Engineer: The target is PhoP, the bacterial alkaline phosphatase synthesis transcriptional regulatory protein: MAKIAIIDDDPDIVDASSLVLQSKGYDVITASNPTDGYKIVMEQNPDLIILDVMMIEPDDGFFLAQKFRKMNIDTPIIMYTSVSKSLGMEFGASEMVPVDDFVEKPISPETLVDKVEKLLAIHLKE

The starting binder is a nanobody: QVQLQESGGGLVQAGGSLRLSCTTSGFKYGTKAESWFRQAPGEEREFVGAISRRSGTTYYADSVKGRFTISRDNAKNTFYLQMNSLKTEDTAVYYCAALEAGPINPGGYTTKLYWGQGTQVTVSS

This is the structural model for those sequences.
């Protein structure tokens, strides 16, 4: 079963996302800050990461995503942000943040599941 | 042991209303969210709506927005789905579900979703 990491300091967002993903049969692991987010990715090897931009610092998510890529972790990353989609795409389209998608909060259940499933299909060899 | 039990299903005419209830018990670590899903014959189970326990924030599938409302009565350990302006497309088995806070694991938190057994809602024309 695919394992999804959610790294976000908003417990309502984490809970809503976990609920939708688990309803589709995914395992979910979570962290509420960049330090714990780094640990769960390194220790538990998730198949996909949903990563908040703004946690303790306004750009924590971007820095964490860059750190994973510098370490050659190619796990798909969806940035999950309160910033408008156009602003989020502006940040994500730059060479600063090599991520796979941006999703504006709140996300509909269909959109979240669709994006997760599409990225997993590209990256999983089954 | 965790238990969720739906009630209030039945037959209703299109345009009518129905209120579903879900009674919960046995959550060792409490709950984080309560939700409703539905499944029509031959289809995958689909999200209907959820309510956050901490904030009371509600979320709904686009297909039910403006017609369905989730509410909670903490004193009775019960949450509800009010379904108004029902359509034949709303015919399904409705499941309640609750997201339990699991024990904290090293490096992260585990969450678990628990399900009721379902109640049939049939909307006739």
């Amino acid at each position: 079963m695919a394992k999804i990491a959610i790294i976000d300091d908003d417990p309502d967002i984490v809970d809503a996302s976990s609920l939708v993903l688990q309803s589709k049969g995914y395992d979910v692991i979570t962290a509420s800050n960049p330090t714990d987010g780094y640990k769960i990715v390194m220790e538990q090897n998730p198949d996909l990461i949903i990563l908040d931009v703004m946690m303790i610092e306004p750009d924590d998510g971007f820095f964490l995503a860059q750190k994973f890529r510098k370490m050659n972790i190619d796990t798909p990353i969806i940035m999950y942000t309160s910033v408008s989609k156009s602003l989020g795409m502006e940040f994500g389209a730059s060479e600063m943040v090599p991520v796979d998608d941006f999703v504006e909060k709140p996300i509909s259940p269909e959109t979240l599941v669709d994006k997760v499933e599409k990225l997993l299909a590209i990256h999983l060899k089954e | 042991q965790v238990q969720l039990q739906e009630s209030g299903g039945g037959l209703v005419q299109a345009g009518g209303s129905l209120r579903l209830s879900c009674t919960t018990s046995g959550f060792k670590y409490g709950t984080k969210a309560e939700s409703w899903f539905r499944q029509a014959p031959g289809e995958e189970r689909e999200f209907v709506g959820a309510i956050s326990r901490r904030s009371g924030t509600t979320y709904y599938a686009d297909s039910v927005k403006g017609r369905f409302t989730i509410s909670r009565d903490n004193a009775k350990n019960t949450f509800y789905l009010q379904m108004n302006s029902l359509k034949t497309e709303d015919t399904a088995v409705y499941y309640c579900a609750a997201l339990e806070a699991g024990p904290i694991n090293p490096g992260g938190y585990t969450t678990k979703l628990y399900w009721g057994q379902g109640t049939q809602v049939t909307v006739s024309s």

How does it sit?

Analyst: The poses and outcomes here come from computation, without experimental testing. Numbering is sequential along each chain, not by antibody convention.

The binder lies along a target helix. Its CDR2 residues S52, R54 and S55 make polar contacts with target D12, while its A33, S35 and L99 cover target L19. Framework F37 and W115 meet target S23. In CDR3, T111 and L113 hold target Q22, and Y109 pairs backbones with target T30.

Engineer: What happens with Y109→L and L113→Q?

Analyst: They are predicted to diminish binding sharply. The reference uses these positions to hold target T30, Q22 and S23, but the variant has no reliable pose to show which substitution matters.

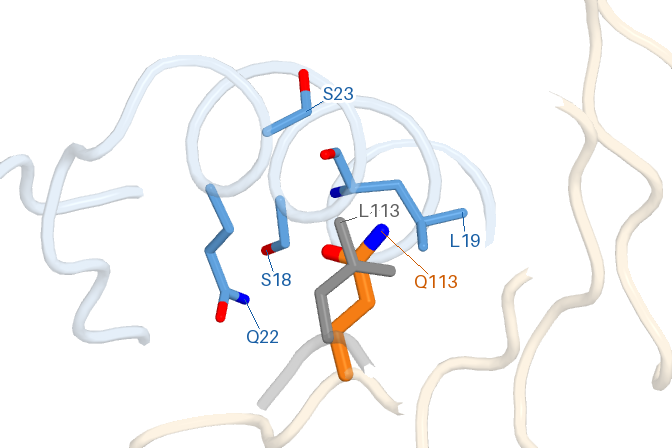
L113→Q, with the old side chain gray, the new orange, and target S18, L19, Q22 and S23 blue. Dashes in these pictures mark polar contacts in a single prediction; the text counts only contacts that most of the models share.

Engineer: And K112→A with L113→H?

Analyst: This pair is predicted to be very harmful, and its placement is uncertain. Binder K112 only grazes target Q22, so losing the leucine's packing against target Q22 and S23 seems the likelier cause.

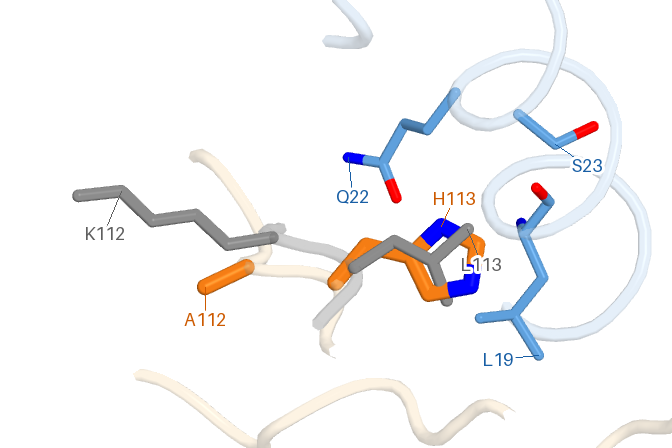
L113→H and K112→A near target L19, Q22 and S23.

Engineer: What about S52→Y and L99→E?

Analyst: Predicted binding diminishes greatly, with no dependable pose. Tyrosine may crowd target D12, the serine's hydrogen-bond partner, while glutamate would bring negative charge beside the target's acidic D15 and nonpolar L19.

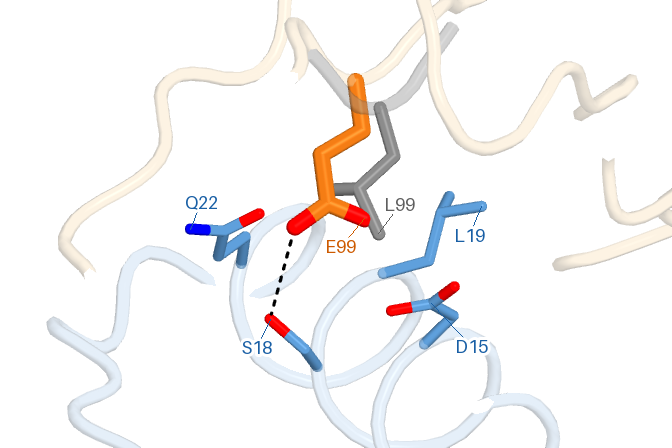
L99→E beside target D15, S18, L19 and Q22.

Engineer: S52→D with L113→G?

Analyst: That is predicted to be harmful. The pose is unresolved, but aspartate could repel target D12, and glycine leaves no side chain to cover target Q22 and S23.

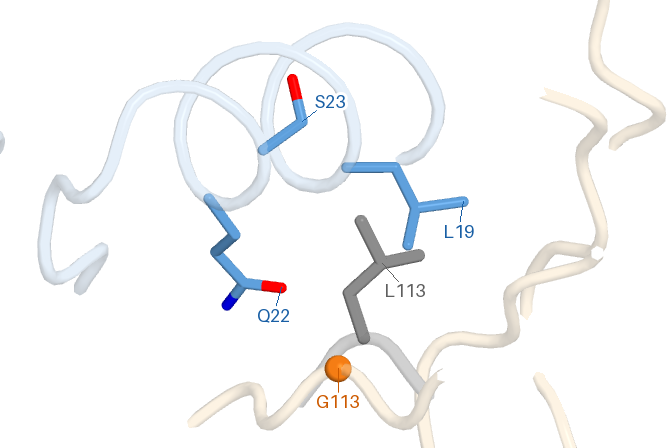
L113→G near target L19, Q22 and S23.

Engineer: How do S35→R and T57→I fare?

Analyst: They are predicted to diminish binding severely, leaving no trustworthy pose. Binder S35 rests against target L19, where arginine may not fit; binder T57 only skims target D12.

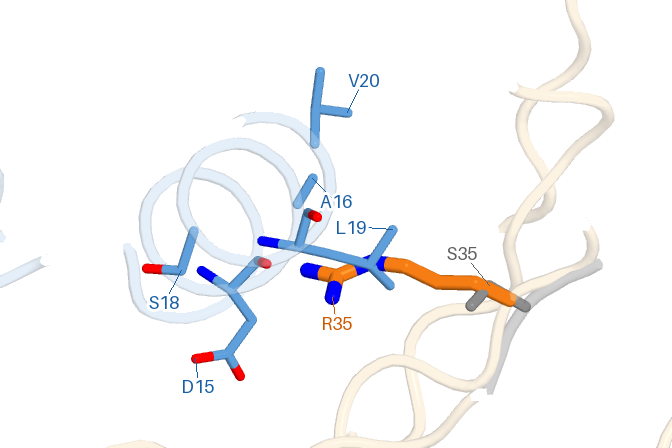
S35→R overlaid on the reference pose, near target D15, A16 and L19.

Engineer: Y59→D and G108→L?

Analyst: The prediction is that they are harmful. Binder Y59 lies against target A16, whereas G108 hardly reaches target T30 and I40. Losing the ring may matter, but the variant cannot be placed reliably.

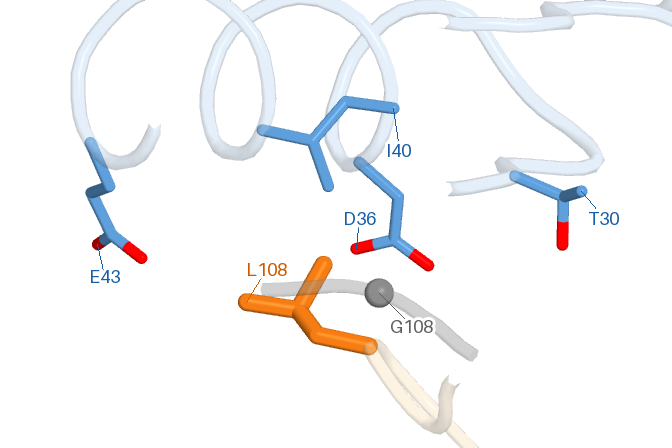
G108→L near target T30, D36, I40 and E43.

Engineer: And G108→K alone?

Analyst: It is predicted to be harmless, with no advantage. Lysine adds a salt bridge to target E43, perhaps too exposed to water to count. The starting design remains the reference.

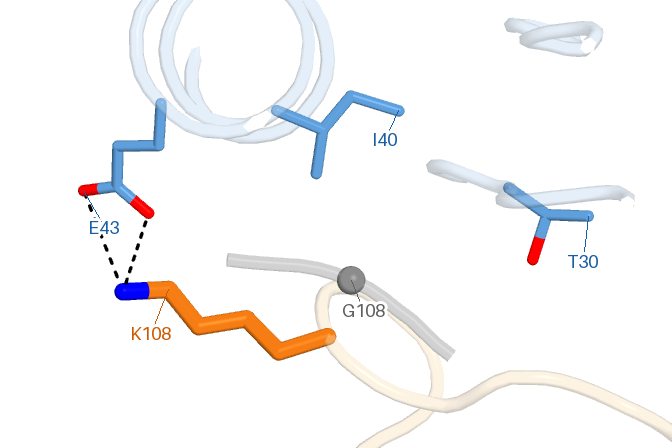
G108→K near target T30, I40 and E43.

Engineer: What about G108→I with T111→A?

Analyst: Together they are predicted to boost binding, and this variant becomes the reference. Isoleucine settles against target D36, K39 and I40, on a second helix. Alanine keeps the backbone hydrogen bond to target Q22 but loses threonine's additional one. The new packing plausibly outweighs that loss.

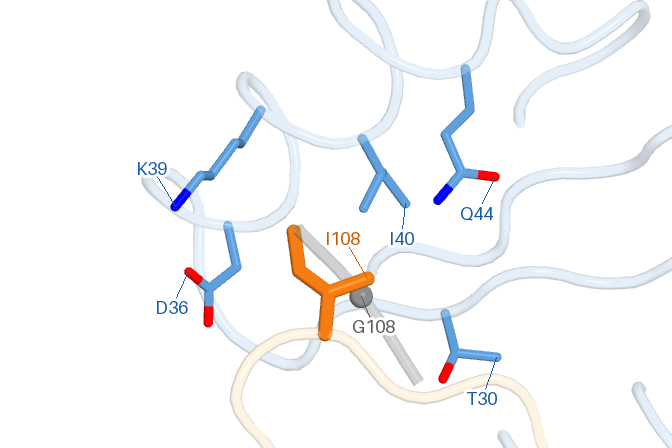
G108→I beside target D36, K39 and I40.

Engineer: T110→M and L113→S?

Analyst: Predicted binding is essentially unchanged, so neither is kept. Methionine lies against target I29, which threonine scarcely reaches. Serine gives up packing on target L19 and S23 but adds a hydrogen bond to Q22, so gains and losses may cancel.

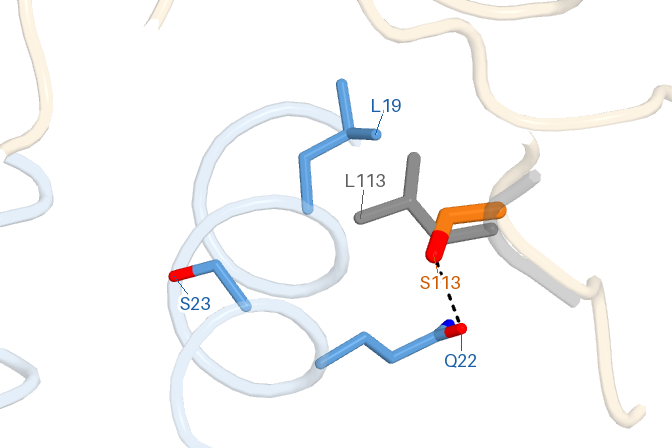
L113→S near target L19, Q22 and S23.

Engineer: How about N105→S with A111→T?

Analyst: This variant is predicted to boost binding greatly and becomes the reference. The restored threonine regains its hydrogen bond to target Q22, touches target S18 and pairs backbones with target V28. Binder 105 goes from no steady contact to brushing target E43, so threonine probably contributes more, though it is not isolated.

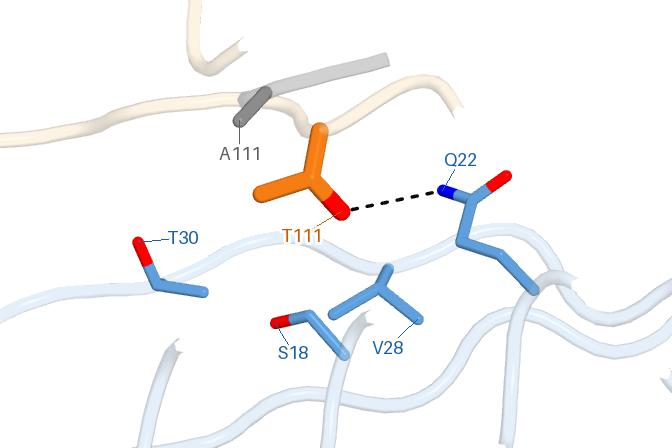
A111→T among target S18, Q22, V28 and T30.

Engineer: P106→D with T111→A?

Analyst: They are predicted to be very harmful. Alanine retains only the backbone bond to target Q22, and binder 106 loses its faint contact with target D36. Removing proline may also loosen the loop.

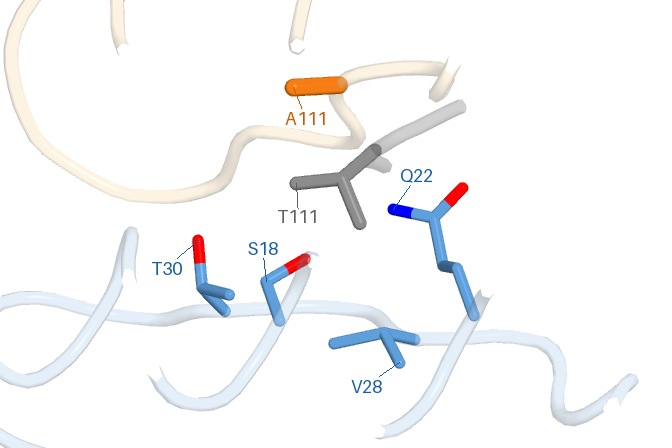
T111→A among target S18, Q22, V28 and T30.

Engineer: What do R54→Q and G107→Y do?

Analyst: They are predicted to diminish binding substantially. Glutamine still touches target P11 but loses the salt bridge to target D12. Tyrosine reaches target K39, yet may distort a turn suited to glycine; binder I104 also leaves target I29.

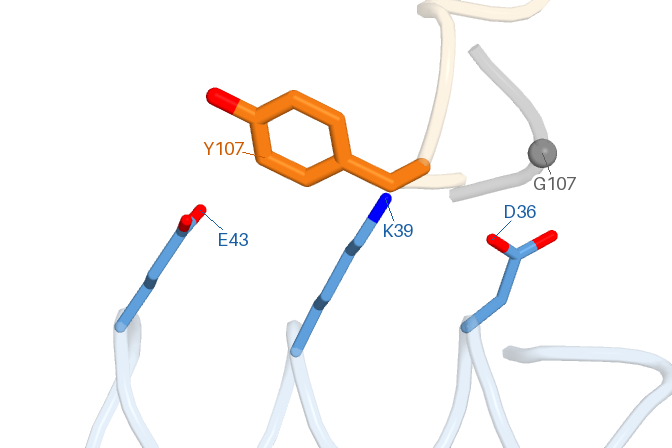
G107→Y near target D36, K39 and E43.

Engineer: S35→F and Y109→T?

Analyst: Severe harm is predicted, with no credible pose. Phenylalanine may be too bulky against target L19. Threonine could in principle keep the backbone bond to target T30, though tyrosine's ring might support the loop.

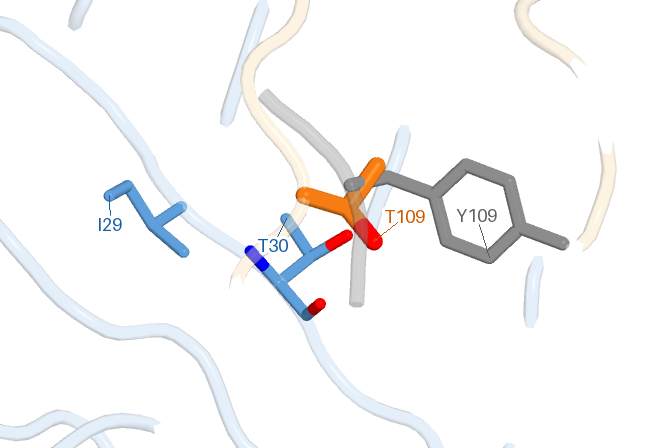
Y109→T overlaid on the reference pose, beside target I29 and T30.

Engineer: And P106→S with T111→A?

Analyst: Predicted binding diminishes steeply. Alanine again loses target S18, V28 and one bond to Q22, while serine makes no steady contact. The earlier aspartate's charge is thus unlikely to be the whole explanation, but both variants also remove proline.

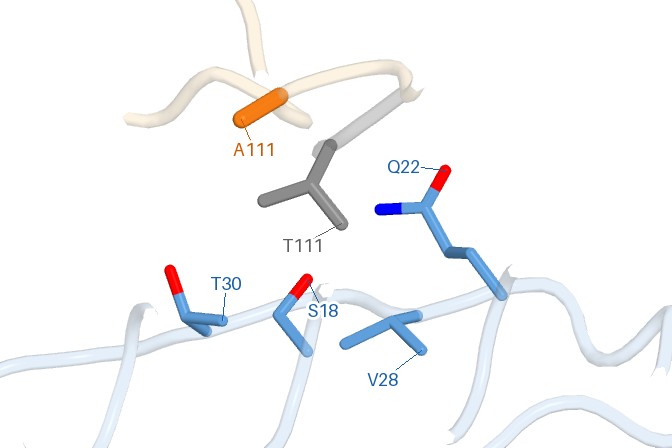
T111→A beside target S18, Q22, V28 and T30.

Engineer: T111→L with K112→D?

Analyst: These are predicted to be harmless, and the reference stands. Leucine loses one hydrogen bond to target Q22 but keeps both backbone bonds and nestles against target S18, V28 and T30, suggesting that packing can replace the hydroxyl. Binder 112 remains peripheral.

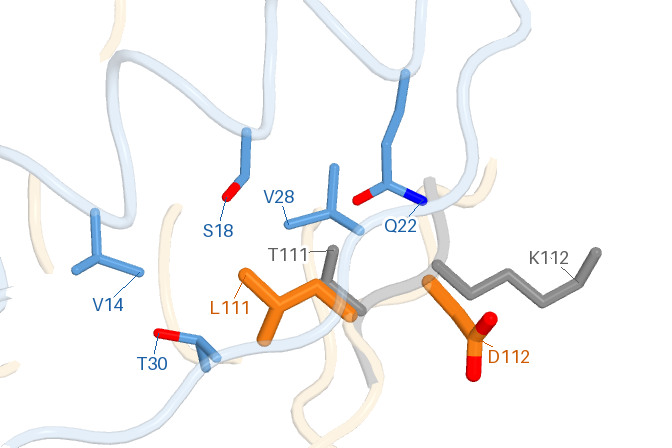
T111→L and K112→D near target S18, Q22, V28 and T30.

Engineer: What about L99→Y alone?

Analyst: It is predicted to be highly harmful. Tyrosine adds hydrogen bonds to target D15 and S18 but loses leucine's contact with target L19, and binder R54 loses its salt bridge. Polar bonds apparently cannot repay a disturbed nonpolar fit here.

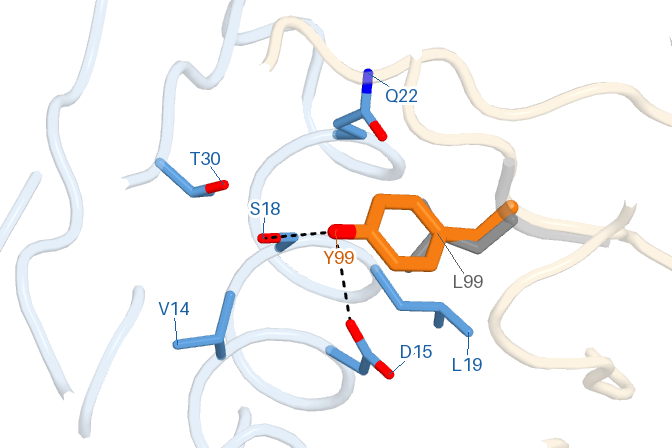
L99→Y among target D15, S18, L19 and Q22.

Engineer: And A33→M?

Analyst: That substitution is predicted to boost binding and is kept. Alanine scarcely reaches target L19, whereas methionine spans target D15, A16 and L19. Its flexible, nonpolar side chain probably fills spare room along the helix.

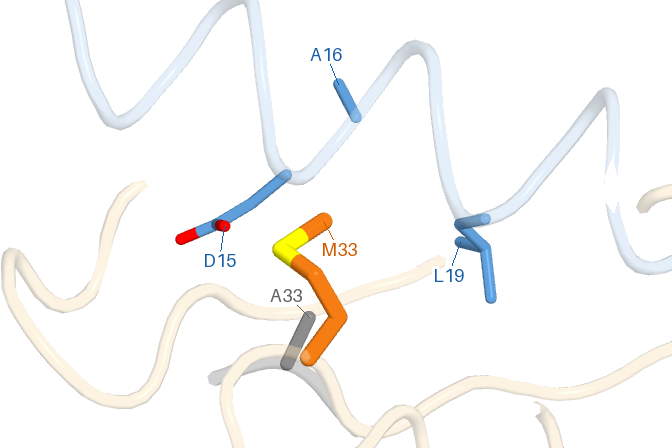
A33→M beside target D15, A16 and L19.

Engineer: Which design ranks highest overall?

Analyst: The one carrying A33→M, N105→S and G108→I, predicted to bind far better than the start: QVQLQESGGGLVQAGGSLRLSCTTSGFKYGTKMESWFRQAPGEEREFVGAISRRSGTTYYADSVKGRFTISRDNAKNTFYLQMNSLKTEDTAVYYCAALEAGPISPGIYTTKLYWGQGTQVTVSS

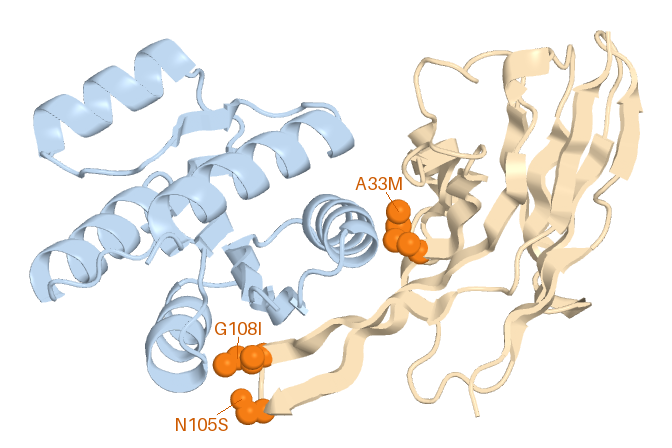
The final complex, target pale blue and binder pale orange, with side chains that differ from the start as orange spheres.

Engineer: So what does this target want from a binder?

Analyst: The predictions favor nonpolar cover around target L19, from methionine at binder 33 and leucine at 99, with a small residue at 35. Binder F37, L113 and W115 extend that cover to target S23, although serine at 113 is tolerated alongside T110→M. Target D12 appears to suit a positive charge and a hydrogen-bond donor, supplied by binder R54 and S55.

In CDR3, they favor isoleucine at 108 against target K39 and I40, backbone pairing with the target strand at V28 and T30, and threonine or leucine at binder 111.

They disfavor tyrosine at binder 99. Less certainly, because the evidence comes from paired substitutions, they argue against bulk at 35, acidic residues at 52, 59 or 99, alanine at 111, and replacing the binder's R54, P106, G107 or Y109.